The starting design is a 121-residue nanobody directed against SdhE, an FAD assembly factor from Gammaproteobacteria. Every structure and outcome here is computed, and none comes from an experiment.

Target sequence: MSERLKKGYLQWRCRRGTKELDVILIRFMDNHYEQMSDDELLDFDRLLDNQDTLLWDWFCGHLVPENKNDKHLVHKINPKLADKV

Starting nanobody: QVQLQESGGGLVQAGGSLRLSCAASGRIASIGRTGWYRQAPGKERELVATIKDRDNAYYADSVRGRFTIARDNAKNTVYLQMNSLNPEDTAVYYCNAAIRTYDSPRYHRYWGQGTQVTVSS

Modelled complex:
């Protein structure tokens, strides 16, 4: 797939049915989608394959992703983690 | 190991219907997002329809209202009901799924081998 992932598709992926995750992910999409590269969007789509409990642990700082691309995205999604370093 | 196997493709007249199936087998602990992509000759592979757990689905604009994706978790199978087919729907249709095996905490993406759908005018 070489086409840019559509905003509507990724917004659909972001709706998890959990208030906390939905707020974080929808705000992230509203603020960042237009500036992200096609490769970053593909990485984000793959990040969203992970279970809600793992995403929550990453976004809260309880766990740090081992994958470099996941780590980069988690810091972009929650910049407060970068402030605490 | 995990295998996705598509079936249900074939030749159909314009206006007709087909139902594709994709069965997942192997050491499966959990199945996440699943879906169908298609690739016509000389074109890039494109998303057709995808479904999350709980029957929440997303459709490409070109198929919305004509195609329906459904999932049977008991059989580890995803279906694509394709109605009102036209020649532009001619393509190889591929199943894709995010699957976690018992040996890993992470989901990985798997692809089927594809099934040909040909719509004659």
């Amino acid at each position: 797939m070489s086409e840019r992932l559509k905003k509507g598709y990724l917004q659909w992926r972001c709706r998890r049915g959990t208030k906390e995750l939905d707020v974080i992910l929808i705000r992230f999409m509203d603020n960042h989608y237009e500036q992200m590269s096609d490769d970053e969007l593909l990485d984000f789509d793959r990040l969203l394959d992970n279970q809600d409990t793992l995403l929550w642990d990453w976004f809260c700082g309880h766990l740090v992703p081992e994958n470099k691309n996941d780590k980069h995205l988690v810091h972009k999604i929650n910049p407060k983690l970068a402030d605490k370093v | 190991q995990v295998q996705l196997q598509e079936s249900g493709g074939g030749l159909v007249q314009a206006g007709g219907s087909l139902r594709l199936s994709c069965a997942a087998s192997g050491r499966i602990a959990s199945i996440g997002r699943t879906g169908w992509y298609r690739q016509a000759p000389g074109k890039e592979r494109e998303l057709v329809a995808t479904i999350k757990d709980r029957d929440n689905a997303y459709y490409a604009d070109s198929v919305r209202g004509r195609f329906t994706i459904a999932r049977d978790n008991a059989k580890n199978t995803v279906y694509l009901q394709m109605n009102s087919l036209n020649p532009e729907d001619t393509a190889v249709y591929y199943c894709n799924a995010a699957i976690r095996t018992y040996d890993s905490p992470r989901y990985h993406r798997y692809w089927g081998q594809g099934t040909q759908v040909t719509v004659s005018s």

Residues are numbered sequentially along each chain, not by an antibody scheme. The nanobody's CDR2 lies against the target helix bearing Gly8, Tyr9, Trp12 and Arg13. CDR3 reaches a second patch, running from target Asp45 and Asp49 to Trp58 and Asp70. Arg33 of CDR1 sits between the patches, while framework residues meet the target's N-terminus and Tyr9. This design is the first lead.

## Design 1: Thr50Leu, Lys52Val, Arg109Lys

With Thr50Leu, Lys52Val and Arg109Lys, the nanobody is predicted to bind far more loosely than the current lead. In the lead, Thr50 rests on target Tyr9 and Trp12, Lys52 hydrogen-bonds to the target backbone at Trp12 and Arg15, and Arg109 forms salt bridges with target Asp45 and Asp49. The variant has no reliable pose, and the loss cannot be assigned to one substitution.

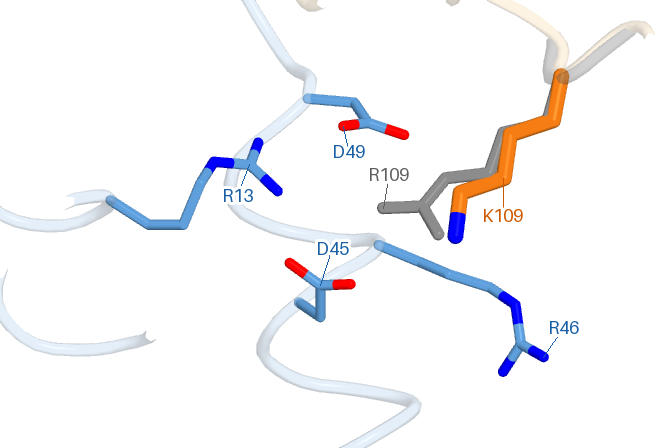
Arg109Lys overlaid on the earlier pose near target Arg13, Asp45, Arg46 and Asp49, with the old side chain gray, the new one orange and target residues blue. Dashes in these pictures mark polar contacts in a single prediction; only those that persist from model to model count as bonds in the text.

## Design 2: Arg54Leu, Tyr107Phe

The affinity of the Arg54Leu, Tyr107Phe variant is estimated to be far below the lead's. Arg54 in CDR2 has no steady target contact, while Tyr107 in CDR3 lies against target Gln51. Removing a charge and a hydroxyl leaves the binding position uncertain, for reasons these contacts do not reveal.

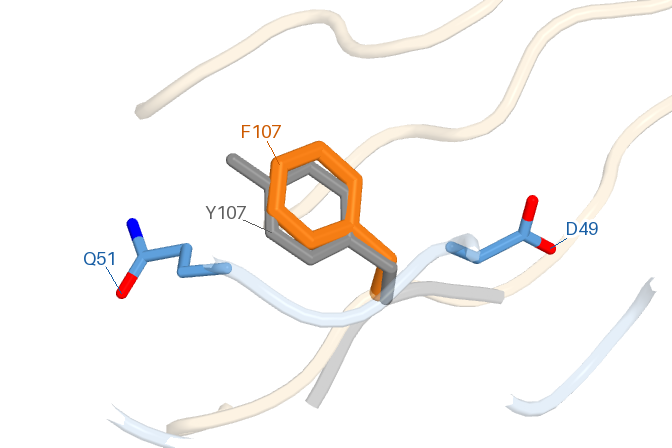
Tyr107Phe overlaid on the earlier pose near target Asp49 and Gln51.

## Design 3: Tyr58Met

Tyr58Met is predicted to destabilize the complex severely. Tyr58 in CDR2 covers target Gly8, Tyr9 and Trp12 and hydrogen-bonds to the backbone of Tyr9. With methionine, no dependable pose emerges. Glycine leaves a flat spot on a helix, which a rigid ring probably fills better than a flexible chain.

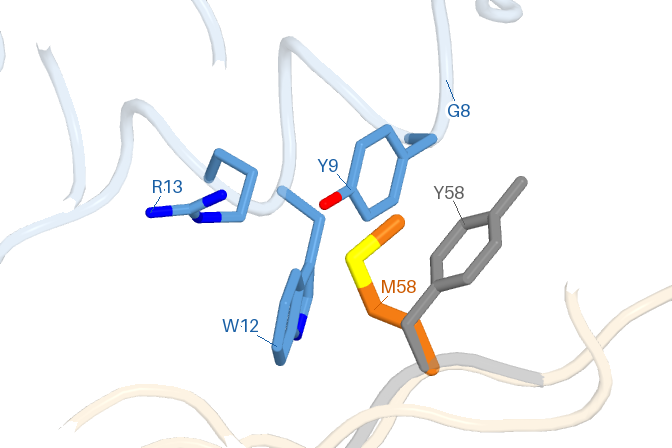
Tyr58Met overlaid on the earlier pose near target Gly8, Tyr9 and Trp12.

## Design 4: Lys52Gln

With Lys52Gln, modelled binding is much looser. Lys52 lies along target Trp12 and donates hydrogen bonds to the backbone there and at Arg15, whereas the glutamine variant cannot be placed with confidence. Glutamine is also a donor, but it is shorter and neutral, so reach or charge may matter here.

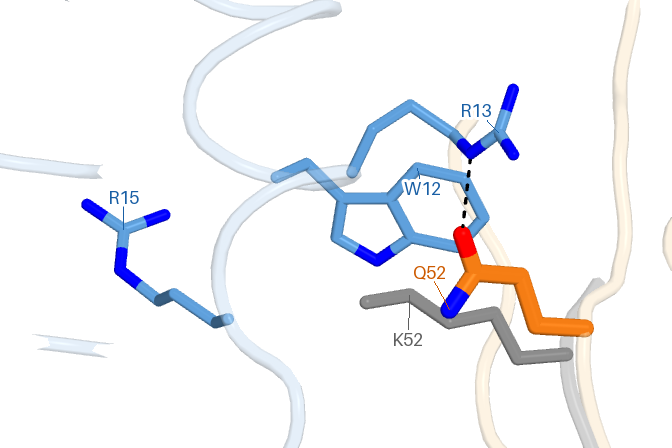
Lys52Gln near target Trp12, Arg13 and Arg15.

## Design 5: Arg33Ser

The Arg33Ser variant's affinity is estimated to be higher than the lead's. Arg33 forms a salt bridge with target Asp49 but also presses against the like-charged target Arg13. Serine only grazes them, so relief from repulsion and crowding may outweigh the lost bridge.

Elsewhere, framework Arg45 gains a backbone hydrogen bond with target Glu3, while Tyr58 and Arg109 lose their bonds to the target backbone. This design becomes the current lead.

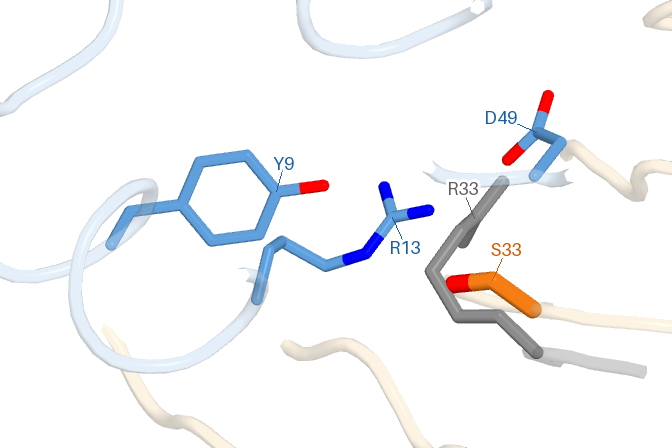
Arg33Ser near target Tyr9, Arg13 and Asp49.

## Design 6: Tyr58Thr, Arg109Tyr

Together, Tyr58Thr and Arg109Tyr are predicted to destabilize the complex greatly. Threonine is too small to cover the target helix as Tyr58 does, and tyrosine cannot form the salt bridges of Arg109. Either change could explain why the variant finds no clear pose.

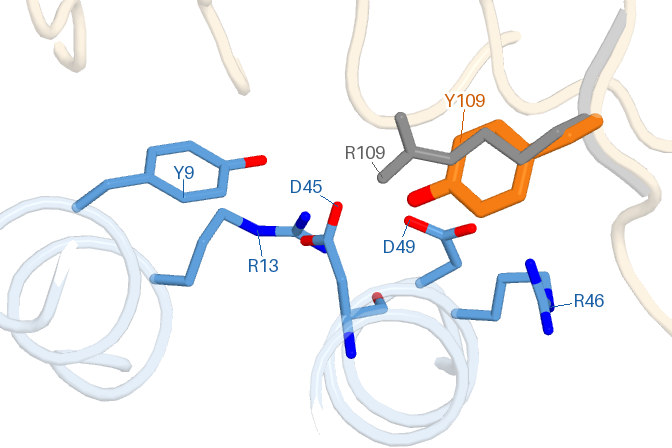
Arg109Tyr overlaid on the earlier pose near target Asp45, Arg46 and Asp49.

## Design 7: Tyr58Phe, Arg106Asp

With Tyr58Phe and Arg106Asp, the nanobody is expected to bind far more loosely. Phe58 keeps the ring's contacts with target Gly8, Tyr9 and Trp12. In CDR3, however, Asp106 gives up the arginine's salt bridge to target Asp70 and makes no steady contact in return. Framework Glu44 also leaves target Met1. The contacts point toward position 106, although this pair alone cannot establish that.

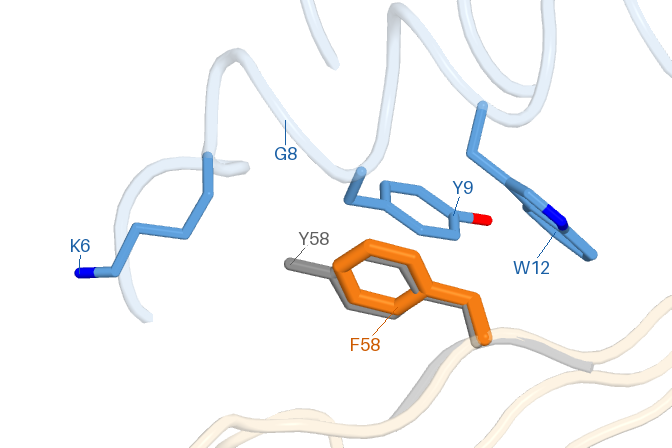
Tyr58Phe near target Gly8, Tyr9 and Trp12.

## Design 8: Ser33Asp

The Ser33Asp variant's estimated affinity is lower than the lead's. Where serine makes little contact, aspartate forms a salt bridge with target Arg13, and Tyr58 regains its backbone bond. Yet Arg45 loses a backbone bond with target Met1, and Arg106 loses its bridge to target Asp70. With target Arg13 and Asp49 both nearby, either charge at position 33 probably meets repulsion as well as attraction.

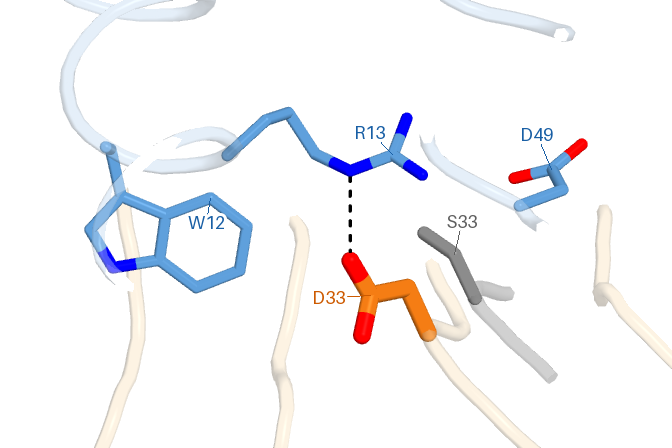
Ser33Asp near target Trp12, Arg13 and Asp49.

## Design 9: Lys52Met, Arg54Asp, Tyr58Met

The combination of Lys52Met, Arg54Asp and Tyr58Met is predicted to destabilize the complex sharply. No reliable pose remains. Met52 lacks the amine that bonds to the target backbone, and Met58 repeats a substitution already unfavorable alone. The effect of reversing the charge at position 54, which has no steady contact, cannot be separated from these.

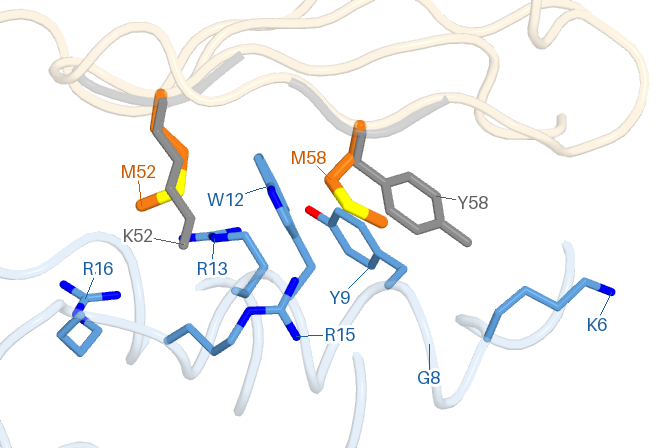
Tyr58Met and Lys52Met overlaid on the earlier pose near target Gly8, Tyr9, Trp12 and Arg15.

## Design 10: Arg109Gly

With Arg109Gly, predicted binding is much looser, and the pose becomes uncertain. Arg109 bridges target Asp45 and Asp49 and lies against target Arg46. Glycine removes all of this and makes CDR3 more flexible. The arginine's contacts appear to be worth more than the cost of sitting near the positive target Arg13.

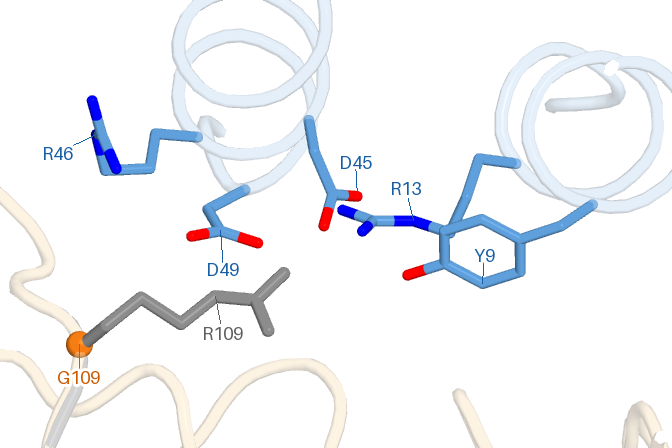
Arg109Gly overlaid on the earlier pose near target Arg13, Asp45, Arg46 and Asp49.

## Design 11: Lys52Glu, Arg106Ile, Arg109Lys

Affinity with Lys52Glu, Arg106Ile and Arg109Lys is estimated to fall far below the lead's. Glutamate cannot donate the hydrogen bonds of Lys52, and isoleucine cannot form a salt bridge with target Asp70. Lys109 keeps its charge but lacks arginine's broad guanidinium group. The variant has no dependable pose, and the individual effects remain unresolved.

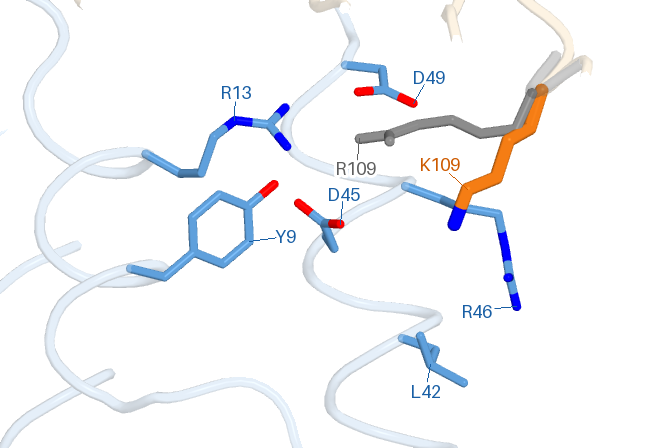
Arg109Lys overlaid on the earlier pose near target Asp45, Arg46 and Asp49.

## Design 12: Tyr58Asp, Arg109Glu

Tyr58Asp with Arg109Glu is computed to destabilize the complex severely, leaving no settled pose. In the lead's arrangement, Asp58 would put a small charged group against the target's aromatic patch, and Glu109 would face target Asp45 and Asp49. Both are plausible mismatches.

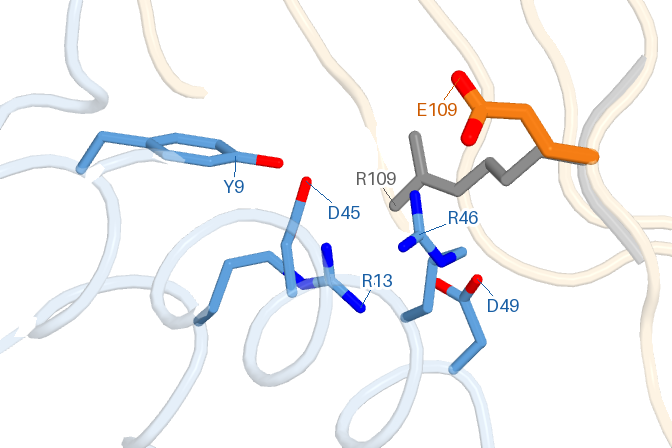
Arg109Glu overlaid on the earlier pose near target Arg13, Asp45 and Asp49.

## Design 13: Lys52Tyr, Tyr58Ile

With Lys52Tyr and Tyr58Ile, the nanobody is predicted to bind far more loosely. Both positions contact target Trp12 in the lead, but the variant cannot be placed reliably. Adding a ring at 52 apparently does not make up for losing the lysine's amine and the flat ring at 58.

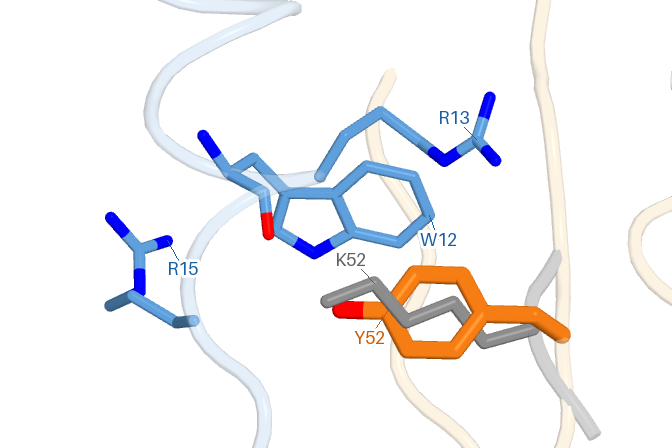
Lys52Tyr overlaid on the earlier pose near target Trp12, Arg13 and Arg15.

## Design 14: Tyr58Phe, Arg106Glu

The Tyr58Phe, Arg106Glu variant's affinity is estimated to exceed the lead's. Phe58 preserves the ring contacts. Glu106 loses the salt bridge and sits near the like-charged target Asp70, but it now rests against target Trp58. Tyr107 gains a hydrogen bond to target Gln51, while Glu44 loses one to the backbone of target Glu3.

This design differs from design 7 only in having glutamate instead of aspartate at 106. One extra methylene group therefore separates the two outcomes, perhaps by letting the side chain reach the tryptophan. Both substitutions carry forward into the new lead.

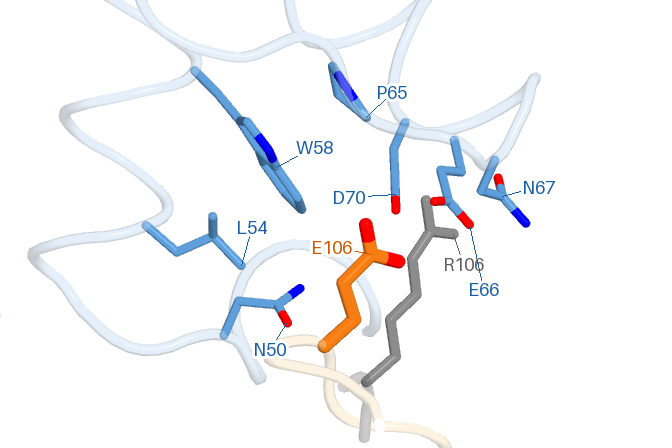
Arg106Glu near target Trp58, Glu66 and Asp70.

## Design 15: Lys52Phe

Lys52Phe is predicted to destabilize the complex. Phenylalanine only brushes target Trp12, losing the lysine's backbone hydrogen bonds and its contact with target Arg13. Ser33 gains a hydrogen bond to target Asp49, and Arg45 loses one to target Ser2. As with glutamine, the result suggests that lysine's long chain and charged tip are hard to replace.

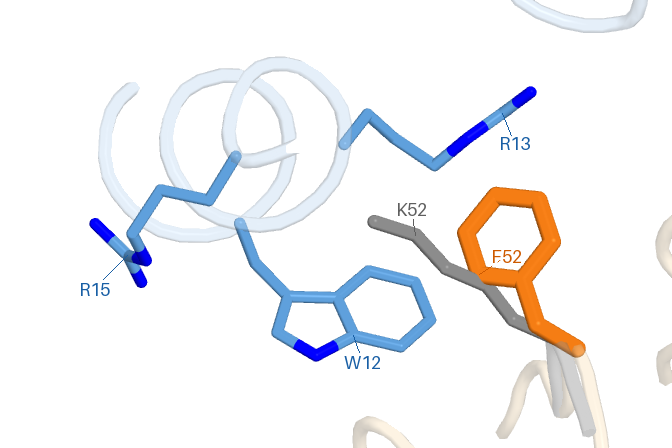
Lys52Phe near target Trp12, Arg13 and Arg15.

## Design 16: Thr50Tyr, Glu106Asn, Tyr107Gln

With Thr50Tyr, Glu106Asn and Tyr107Gln, modelled binding is much looser and no clear pose is found. Tyr50 may crowd target Trp12, and the shorter Asn106 may fall short of target Trp58. Gln107 removes a ring that lies against target Asp49 and Gln51. Any of these could contribute.

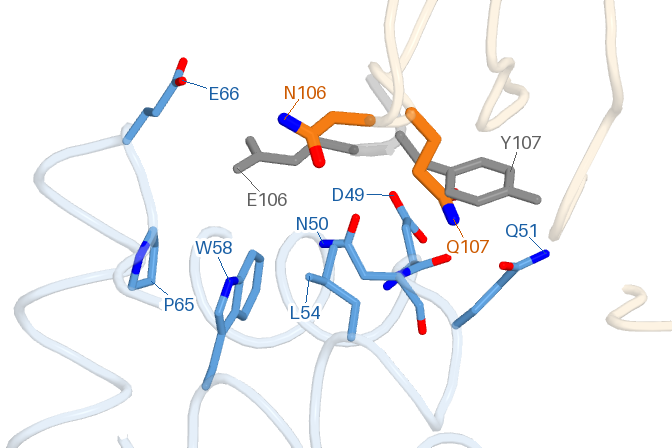
Tyr107Gln and Glu106Asn overlaid on the earlier pose near target Asp49, Gln51 and Trp58.

## Design 17: Pro105Ala, Tyr107Trp, Arg109Leu

The estimated affinity of the Pro105Ala, Tyr107Trp, Arg109Leu variant is far lower than the lead's. Pro105 has only glancing contact with target Asn50 and Leu54, and tryptophan enlarges the ring beside target Gln51. Leu109 cannot pair with the target's aspartates, which could by itself explain the uncertain pose, although the other changes may add to it.

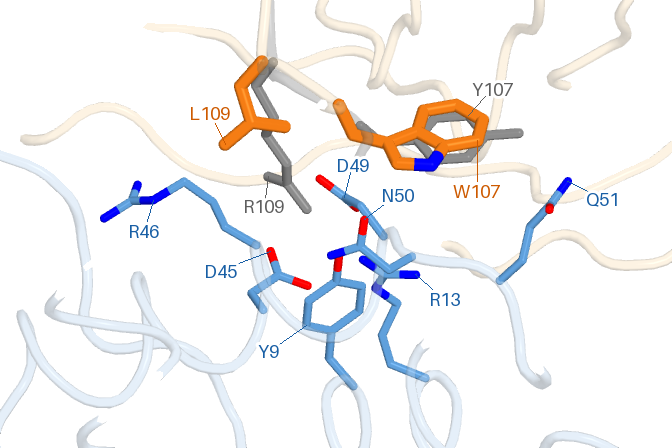
Arg109Leu and Tyr107Trp overlaid on the earlier pose near target Asp45, Asp49 and Gln51.

## Design 18: Thr34Met, Asn56Asp, Pro105Ile

Thr34Met, Asn56Asp and Pro105Ile together are predicted to stabilize the complex. Position 34 in CDR1 makes no steady target contact before or after. Asp56 in CDR2 keeps the asparagine's packing and hydrogen bond with target Trp12, while Arg45 loses its bond to target Ser2. Ile105 settles against target Leu54, which proline scarcely reaches. That hydrophobic contact is a plausible source of the gain, but no variant isolates it. All three substitutions are kept.

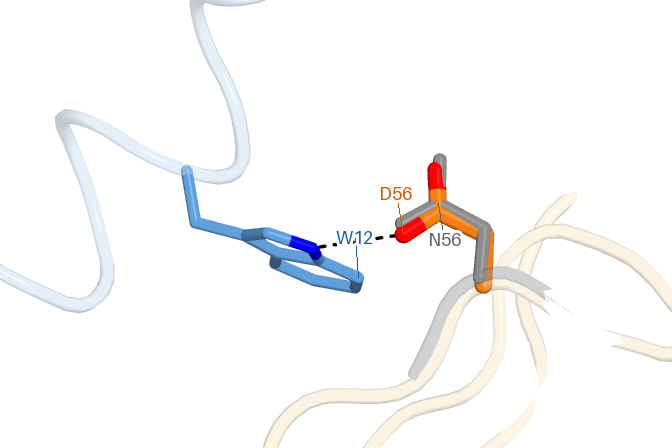
Asn56Asp beside target Trp12.

## What SdhE asks of a binder

Design 18 is the best overall, with a confidently modelled interface and predicted binding far stronger than at the start. It carries Arg33Ser, Thr34Met, Asn56Asp, Tyr58Phe, Pro105Ile and Arg106Glu.

Its sequence: QVQLQESGGGLVQAGGSLRLSCAASGRIASIGSMGWYRQAPGKERELVATIKDRDDAFYADSVRGRFTIARDNAKNTVYLQMNSLNPEDTAVYYCNAAIRTYDSIEYHRYWGQGTQVTVSS

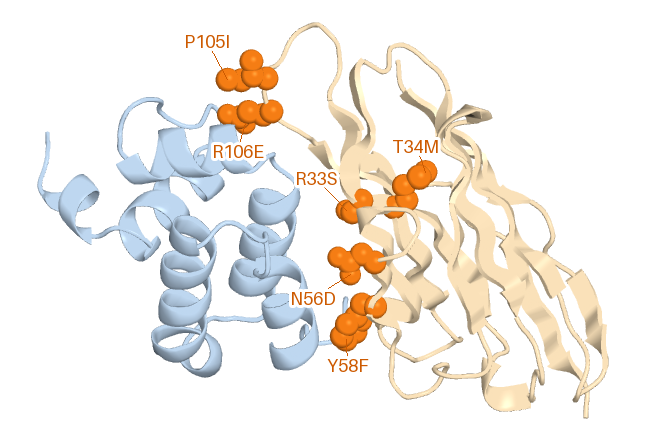
The whole final complex, with the target pale blue, the nanobody pale orange and side chains that differ from the start as orange spheres.

On the target helix around Trp12, the predictions favor a flat aromatic ring at nanobody position 58 and lysine at 52 to bond with the target backbone. Asparagine or aspartate serves at 56. Thr50 is best retained, though it is only ever changed alongside other residues. Framework residues 44 to 47 support this patch by meeting the target's N-terminus and Tyr9.

In CDR3, the predictions favor Arg109 against target Asp45 and Asp49, and a glutamate at 106 long enough to reach target Trp58. Tyr107 beside target Gln51 and Ile105 against target Leu54 complete the patch, although their individual contributions are less certain.

At position 33, between opposite target charges, small neutral serine is favored over arginine or aspartate. The changes to avoid are those that put a charge there, remove the ring at 58, shorten Glu106 to aspartate, or replace Lys52 or Arg109.